# Substitutions in a minibinder against a Pontibacter STAS/SEC14 protein

Target, a STAS/SEC14 domain-containing protein from Pontibacter (possibly a single domain of it): MEILKKDFATVTVFRDESLLEVTWHRQTSDEEFKEAFSLSLQTALVEELRYFLSDNSVGINLAIALQHWVSAYSSGIISNLKMERYARVVPPDAFQEVVSYKMYDCISQTDQNQLQFRVFYSKDEAYKWLLNGARQRA

Starting binder, 83 residues: DKEEEELEELIDKLEKYIENIPEVKEYLRKNINEKKLRKYLKFLLFTYKMGVPPPVLVEILLAIVERMSGIRGFRRRFRRRRR

Modelled complex:
Amino acid sequence: MEILKKDFATVTVFRDESLLEVTWHRQTSDEEFKEAFSLSLQTALVEELRYFLSDNSVGINLAIALQHWVSAYSSGIISNLKMERYARVVPPDAFQEVVSYKMYDCISQTDQNQLQFRVFYSKDEAYKWLLNGARQRA
Amino acid sequence: DKEEEELEELIDKLEKYIENIPEVKEYLRKNINEKKLRKYLKFLLFTYKMGVPPPVLVEILLAIVERMSGIRGFRRRFRRRRR
Repeated sequence: MEILKKDFATVTVFRDESLLEVTWHRQTSDEEFKEAFSLSLQTALVEELRYFLSDNSVGINLAIALQHWVSAYSSGIISNLKMERYARVVPPDAFQEVVSYKMYDCISQTDQNQLQFRVFYSKDEAYKWLLNGARQRA
Repeated sequence: DKEEEELEELIDKLEKYIENIPEVKEYLRKNINEKKLRKYLKFLLFTYKMGVPPPVLVEILLAIVERMSGIRGFRRRFRRRRR
């Protein structure tokens, strides 16, 4: 079910897999990013979703202020989420990978549920990692 | 307390965007003391304080009410008004 469909991002809920997927289509303004990101985390909260995929294969860049916003917003909500695994797909770029893990390090200091976070260069590998445990438990 | 006043002010602000959907206002008034709804509204207030603008907050609010009430279509009706 698509809960957001804009030229800059698509947000989709796959309830059968307990998965929320954000696909970024182009560089966003800060407001565009905040819209998709806040809607995504609030949906994960309300729907109690276990798995989250952020597909940034197009390689959008977040300004430092926006990175801080992401960390602060996530840290304020993460302990109330049922999220178990979060995958981010990025282009093969050390900067994107470093920024991704830096934001997660800030978030993980408040995460009592021990969320697992990983960066991937392949969407298929991200799906395999996100959903492997879910199929085993079904 | 102060958080309660801020939440009431936020809801009043968002109600201007949903005047055409009175069912949502009624649902909020009838269920405002329910623990789960209050938790979600607290996070809505947090989202507002983090700088997310009212139209996005309304989308989130309507999603909360649809999920908790089992009634669908509020988000679609809101989008028609925004045109």

The site is mainly helical. One stretch of the target presents E35, L39, Q42, L45, V46 and E47, and another presents W69, A72, Y73, G76, I77 and N80. Binder helix 3 reaches both stretches, while helix 4 lies along the first. None of these binders has been made or assayed, so all structures and binding effects are predictions.

1. The first candidate is F43T/V56Y. Binder F43, in helix 3, rests on target L45, I77 and N80, and V56, in helix 4, meets target E35. Predicted affinity falls. T43 hydrogen-bonds to target Q42 and keeps L45 but leaves I77 and N80, while Y56 adds target E31. The lost aromatic packing may outweigh these gains, though either substitution could be responsible.

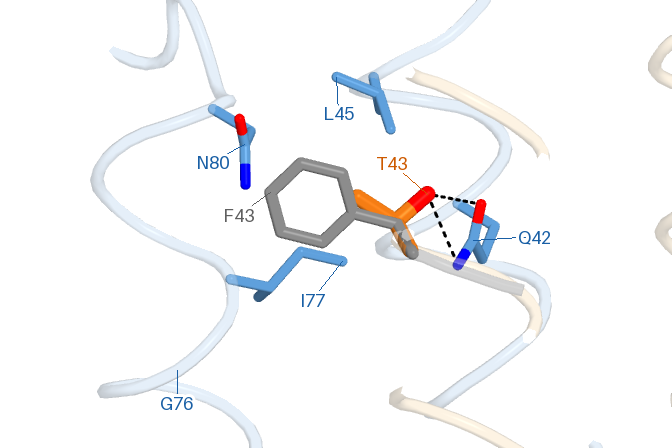
F43T beside target Q42, L45, I77 and N80, with the old side chain gray, the new one orange and target residues blue. Only one of the repeated predictions is pictured each time, with dashes for its possible hydrogen bonds; some don't hold up in repeat predictions, and the text doesn't count them.

2. V56T/R75S replaces the valine against target E35 and a helix 5 arginine that grazes target I3. This candidate is predicted to bind worse. Neither new residue holds a lasting contact, and packing shifts elsewhere, with binder Y40 leaving target L45 and binder I60 leaving target Q42. The two effects cannot be separated.

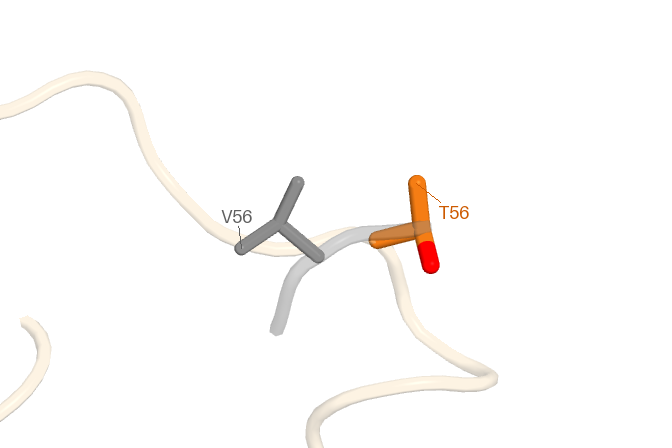
V56T, with the old binder laid onto the new pose and no target residue near enough to draw.

3. R75L changes only the arginine that brushes target I3. Computed binding goes down sharply. The leucine makes no stable contact, although binder I64 now meets target V46. The contacts do not explain so large a loss.

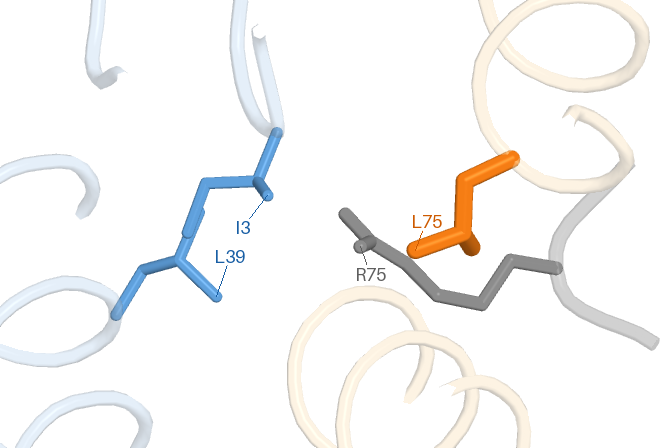
R75L with target I3 and L39.

4. F43I/M50I places two isoleucines in helix 3, where F43 covers target L45, I77 and N80 and M50 lies against target W69, A72 and Y73. The pair is predicted to be deleterious. All those partners remain, as does the backbone hydrogen bond from position 50 to target W69. A side chain that branches near the backbone may fit less closely at either position.

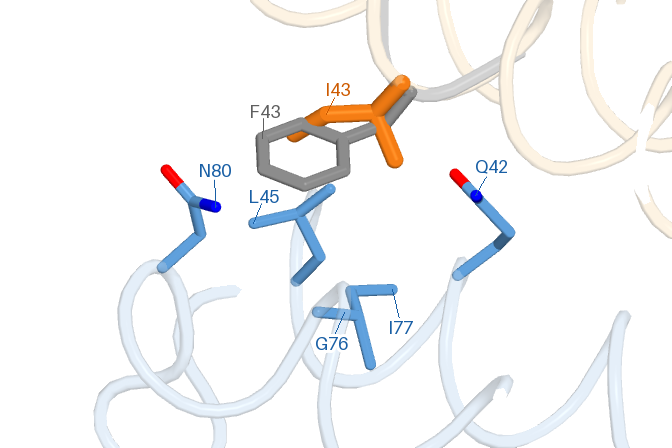
F43I among target L45, I77 and N80.

5. L44Y enlarges a helix 3 residue in glancing contact with target Q42. Predicted binding is reduced. The tyrosine engages Q42 no further, and binder R67 loses its salt bridge to target E47 while gaining a hydrogen bond to the backbone of target V46. The added bulk may disturb the interface indirectly.

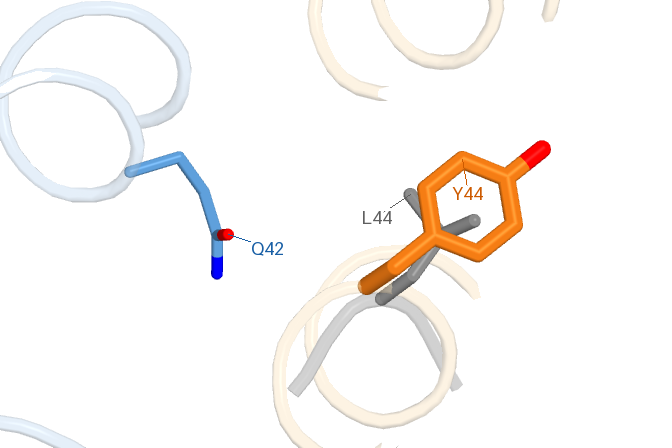
L44Y near target Q42.

6. R67K exchanges basic residues in helix 4, where R67 touches target V46 and forms a salt bridge with E47, close to the target's positive R15. Predicted affinity rises, and this candidate becomes the running best. Lysine has the same contacts, so they offer no explanation. Its smaller charged group is perhaps easier to accommodate near R15.

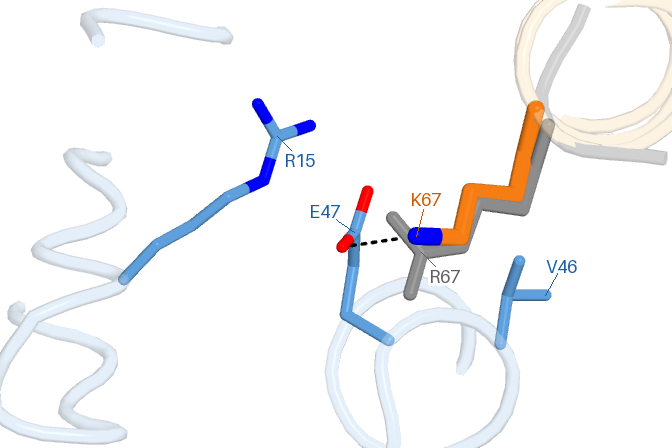
R67K with target R15, V46 and E47.

7. F43Y/I60L adds a hydroxyl to the ring on target L45, I77 and N80, and reshapes the helix 4 residue on target L39 and Q42. The result is predicted to bind far worse than the running best. Y43 hydrogen-bonds to target N80 and L60 keeps its partners, but binder T47 loses its hydrogen bond to target Q42. Either substitution might unsettle the packing around that glutamine.

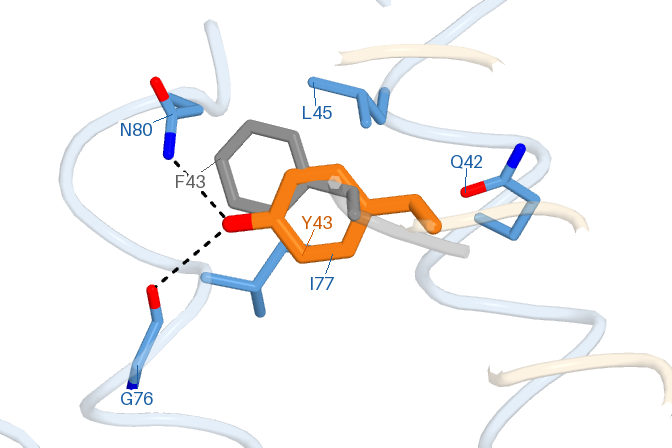
F43Y beside target Q42, L45, I77 and N80.

8. In L44F/F46Y, both in helix 3, the outgoing leucine skims target Q42 and the outgoing phenylalanine rests on target Y73 and G76. Computed binding goes down. F44 remains peripheral, while Y46 keeps the packing and adds a hydrogen bond to the backbone of target A72. That bond may not repay the cost of stripping water from the hydroxyl, or bulk at position 44 may again be unfavorable.

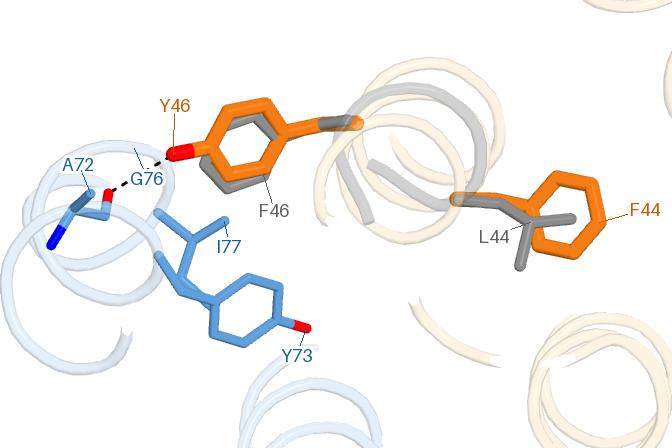
L44F/F46Y with target A72, Y73, G76 and I77.

9. F46N/M50R puts polar side chains at two helix 3 positions that together cover target W69, A72, Y73 and G76. Predicted affinity falls steeply. The binder can no longer be placed reliably, so its new contacts are unknown. Loss of nonpolar cover over this aromatic patch is a plausible cause.

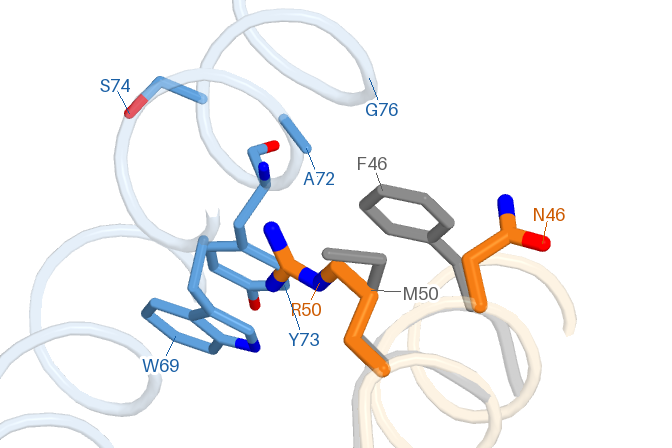
F46N/M50R laid onto the earlier design's pose, with target W69, A72, Y73 and G76.

10. V56R introduces a positive charge where valine touches target E35. The substitution is predicted to be strongly deleterious. R56 forms a salt bridge with E35 but also approaches target K6. Repulsion from that lysine, with the cost of confining a long side chain, may outweigh the ion pair.

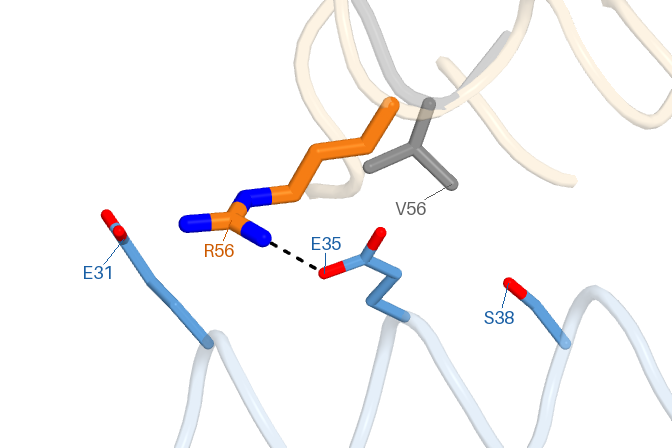
V56R with target E31, E35 and S38.

11. I60L, now alone, moves the branch point of the side chain lying on target L39 and Q42. Predicted binding is reduced. Leucine meets the same residues, which suggests a subtle preference for isoleucine's shape. The larger loss in candidate 7 implies that F43Y carries an additional cost there.

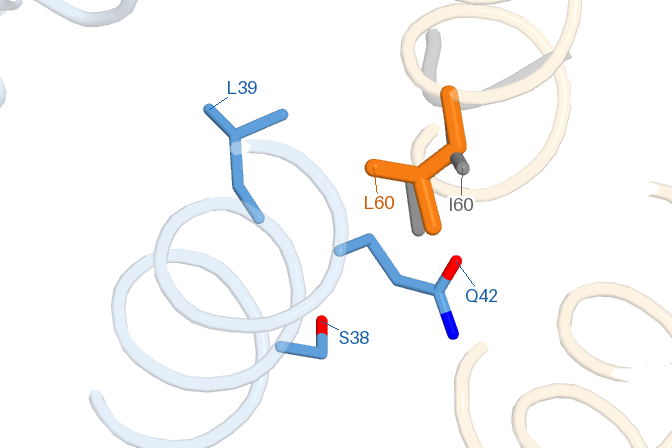
I60L against target S38, L39 and Q42.

12. M50I by itself replaces the methionine on target W69, A72 and Y73. This candidate is predicted to bind much worse. The partners and backbone hydrogen bond persist, so methionine's advantage may be a flexible, unbranched chain that follows the aromatic surfaces. The contacts do not show why the loss exceeds that of candidate 4, which has a different parent.

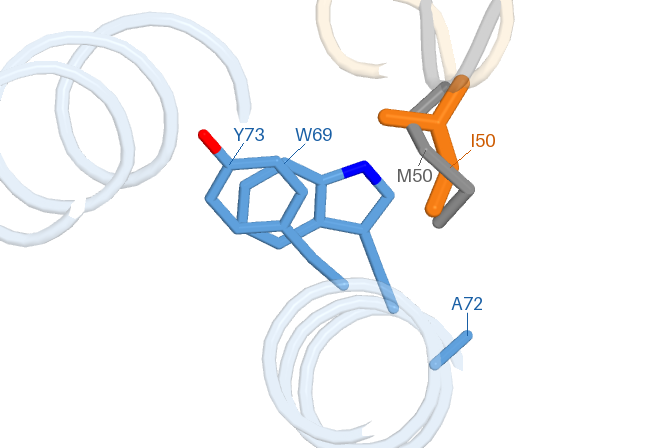
M50I with target W69, A72 and Y73.

13. T47I/K67R removes a helix 3 hydroxyl that hydrogen-bonds to target Q42 and Y73, and restores arginine where lysine meets target V46 and E47. Computed binding drops greatly, and no dependable model of the complex emerges. The reversion undoes an earlier gain, and isoleucine cannot make threonine's side-chain hydrogen bonds, so both probably contribute.

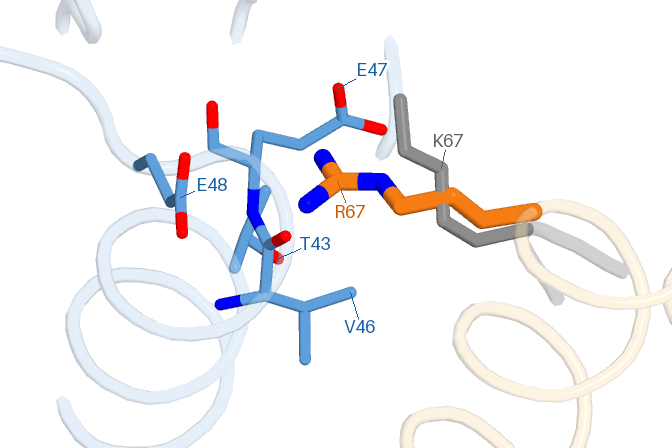
K67R laid onto the earlier design's pose, with target T43, V46, E47 and E48.

14. F43H/V52A alters the ring on target L45, I77 and N80 and shortens a binder loop residue that lightly meets target S38 and W69. Predicted binding is greatly reduced. H43 keeps its neighbors and hydrogen-bonds to N80, while A52 grazes only S38. Binder K67 switches its salt bridge from target E47 to E48, and binder R79 loses a hydrogen bond to the backbone of target I3. A polar ring may suit L45 and I77 poorly, although V52A could share the cost.

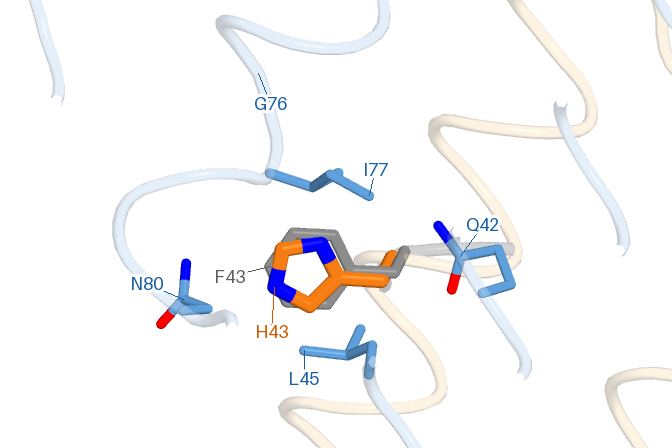
F43H among target L45, I77 and N80.

15. V56P sets proline in helix 4, in place of the valine on target E35. Predicted affinity falls by a wide margin. P56 has no lasting contact, and binder I60 comes away from target L39 and Q42, although binder V52 settles against target K34 and W69. Proline's constrained backbone may alter how the helix sits.

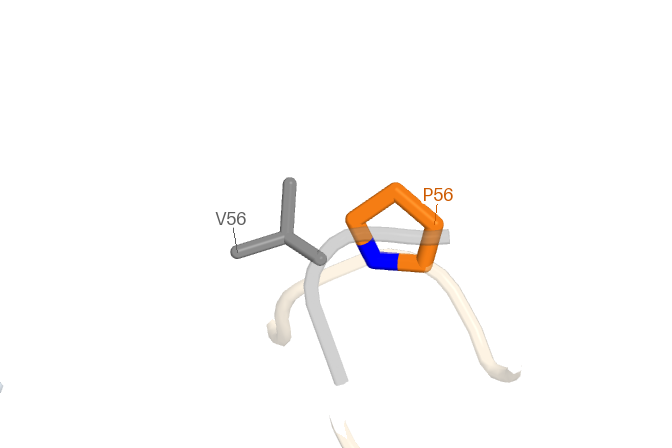
V56P, with the old binder superposed on the new pose and no target residue within drawing range.

16. K42R/A63V changes a residue in helix 3 and another in helix 4, neither in sustained contact with the target. The pair is predicted to be beneficial and joins R67K in the running best. R42 still has no steady partner, whereas V63 reaches target T43 and V46. This added packing is the likelier cause, but neither substitution is examined alone.

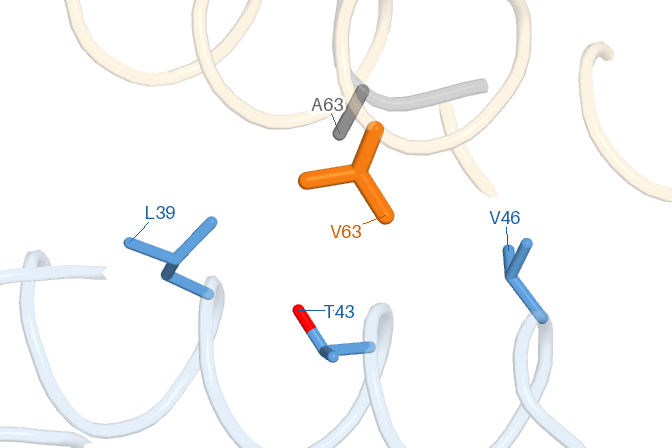
A63V with target L39, T43 and V46.

17. M50F/V56I enlarges the residue on target W69, A72 and Y73 and the one on target E35. Computed binding goes down. Both new side chains retain the old partners, leaving the cause unclear. A rigid ring may adapt less well than methionine, or position 56 may lack room for another carbon.

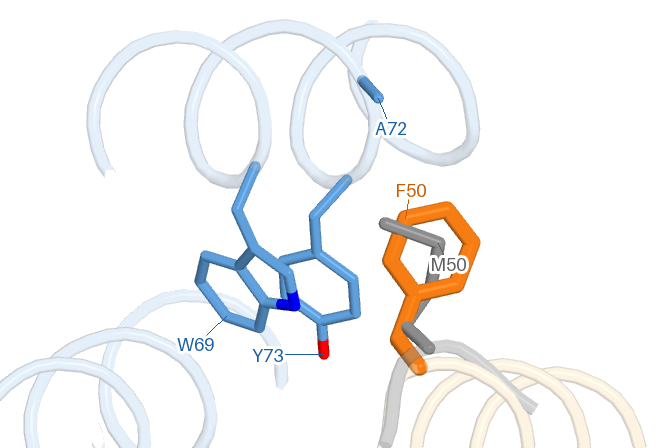
M50F against target W69, A72 and Y73.

The best design overall is candidate 16, which carries K42R/A63V/R67K. It is predicted to bind far better than the starting binder, and its interface is modelled with confidence.

Final sequence: DKEEEELEELIDKLEKYIENIPEVKEYLRKNINEKKLRKYLRFLLFTYKMGVPPPVLVEILLVIVEKMSGIRGFRRRFRRRRR

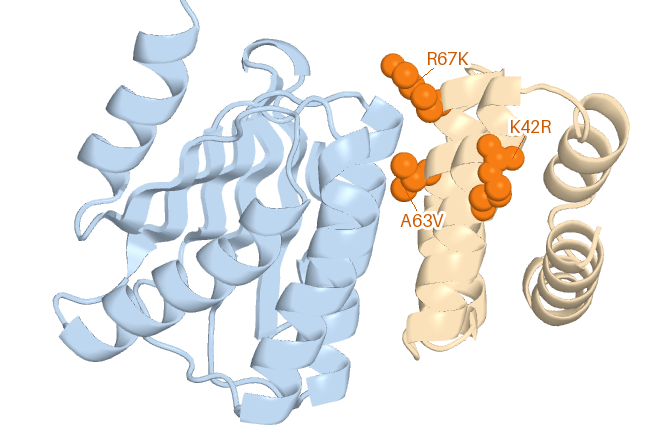
The final complex, with the target pale blue, the binder pale orange and the side chains of K42R/A63V/R67K as orange spheres.

For this target, the predictions favor a largely nonpolar face on binder helix 3. Y40 lies on target L45 and V46, F43 on target L45, I77 and N80, F46 on target Y73 and G76, and the flexible M50 on target W69, A72 and Y73. Among them, binder T47 offers a small hydroxyl-bearing side chain to target Q42 and Y73. On helix 4 they favor branched aliphatic residues, with V56 at target E35, I60 at target L39 and Q42, and probably V63 at target T43 and V46. Lysine is preferred to arginine at binder position 67, opposite target E47.

The predictions disfavor isoleucine at binder position 50, leucine at 60 or 75, arginine or proline at 56, and aromatic bulk at 44. Paired substitutions also argue, less directly, against more polar residues at 43, 46 and 50. Trading an established nonpolar side chain for a new hydrogen bond or salt bridge repeatedly accompanies lower predicted affinity, so the favored course is to keep the existing packing and extend it modestly.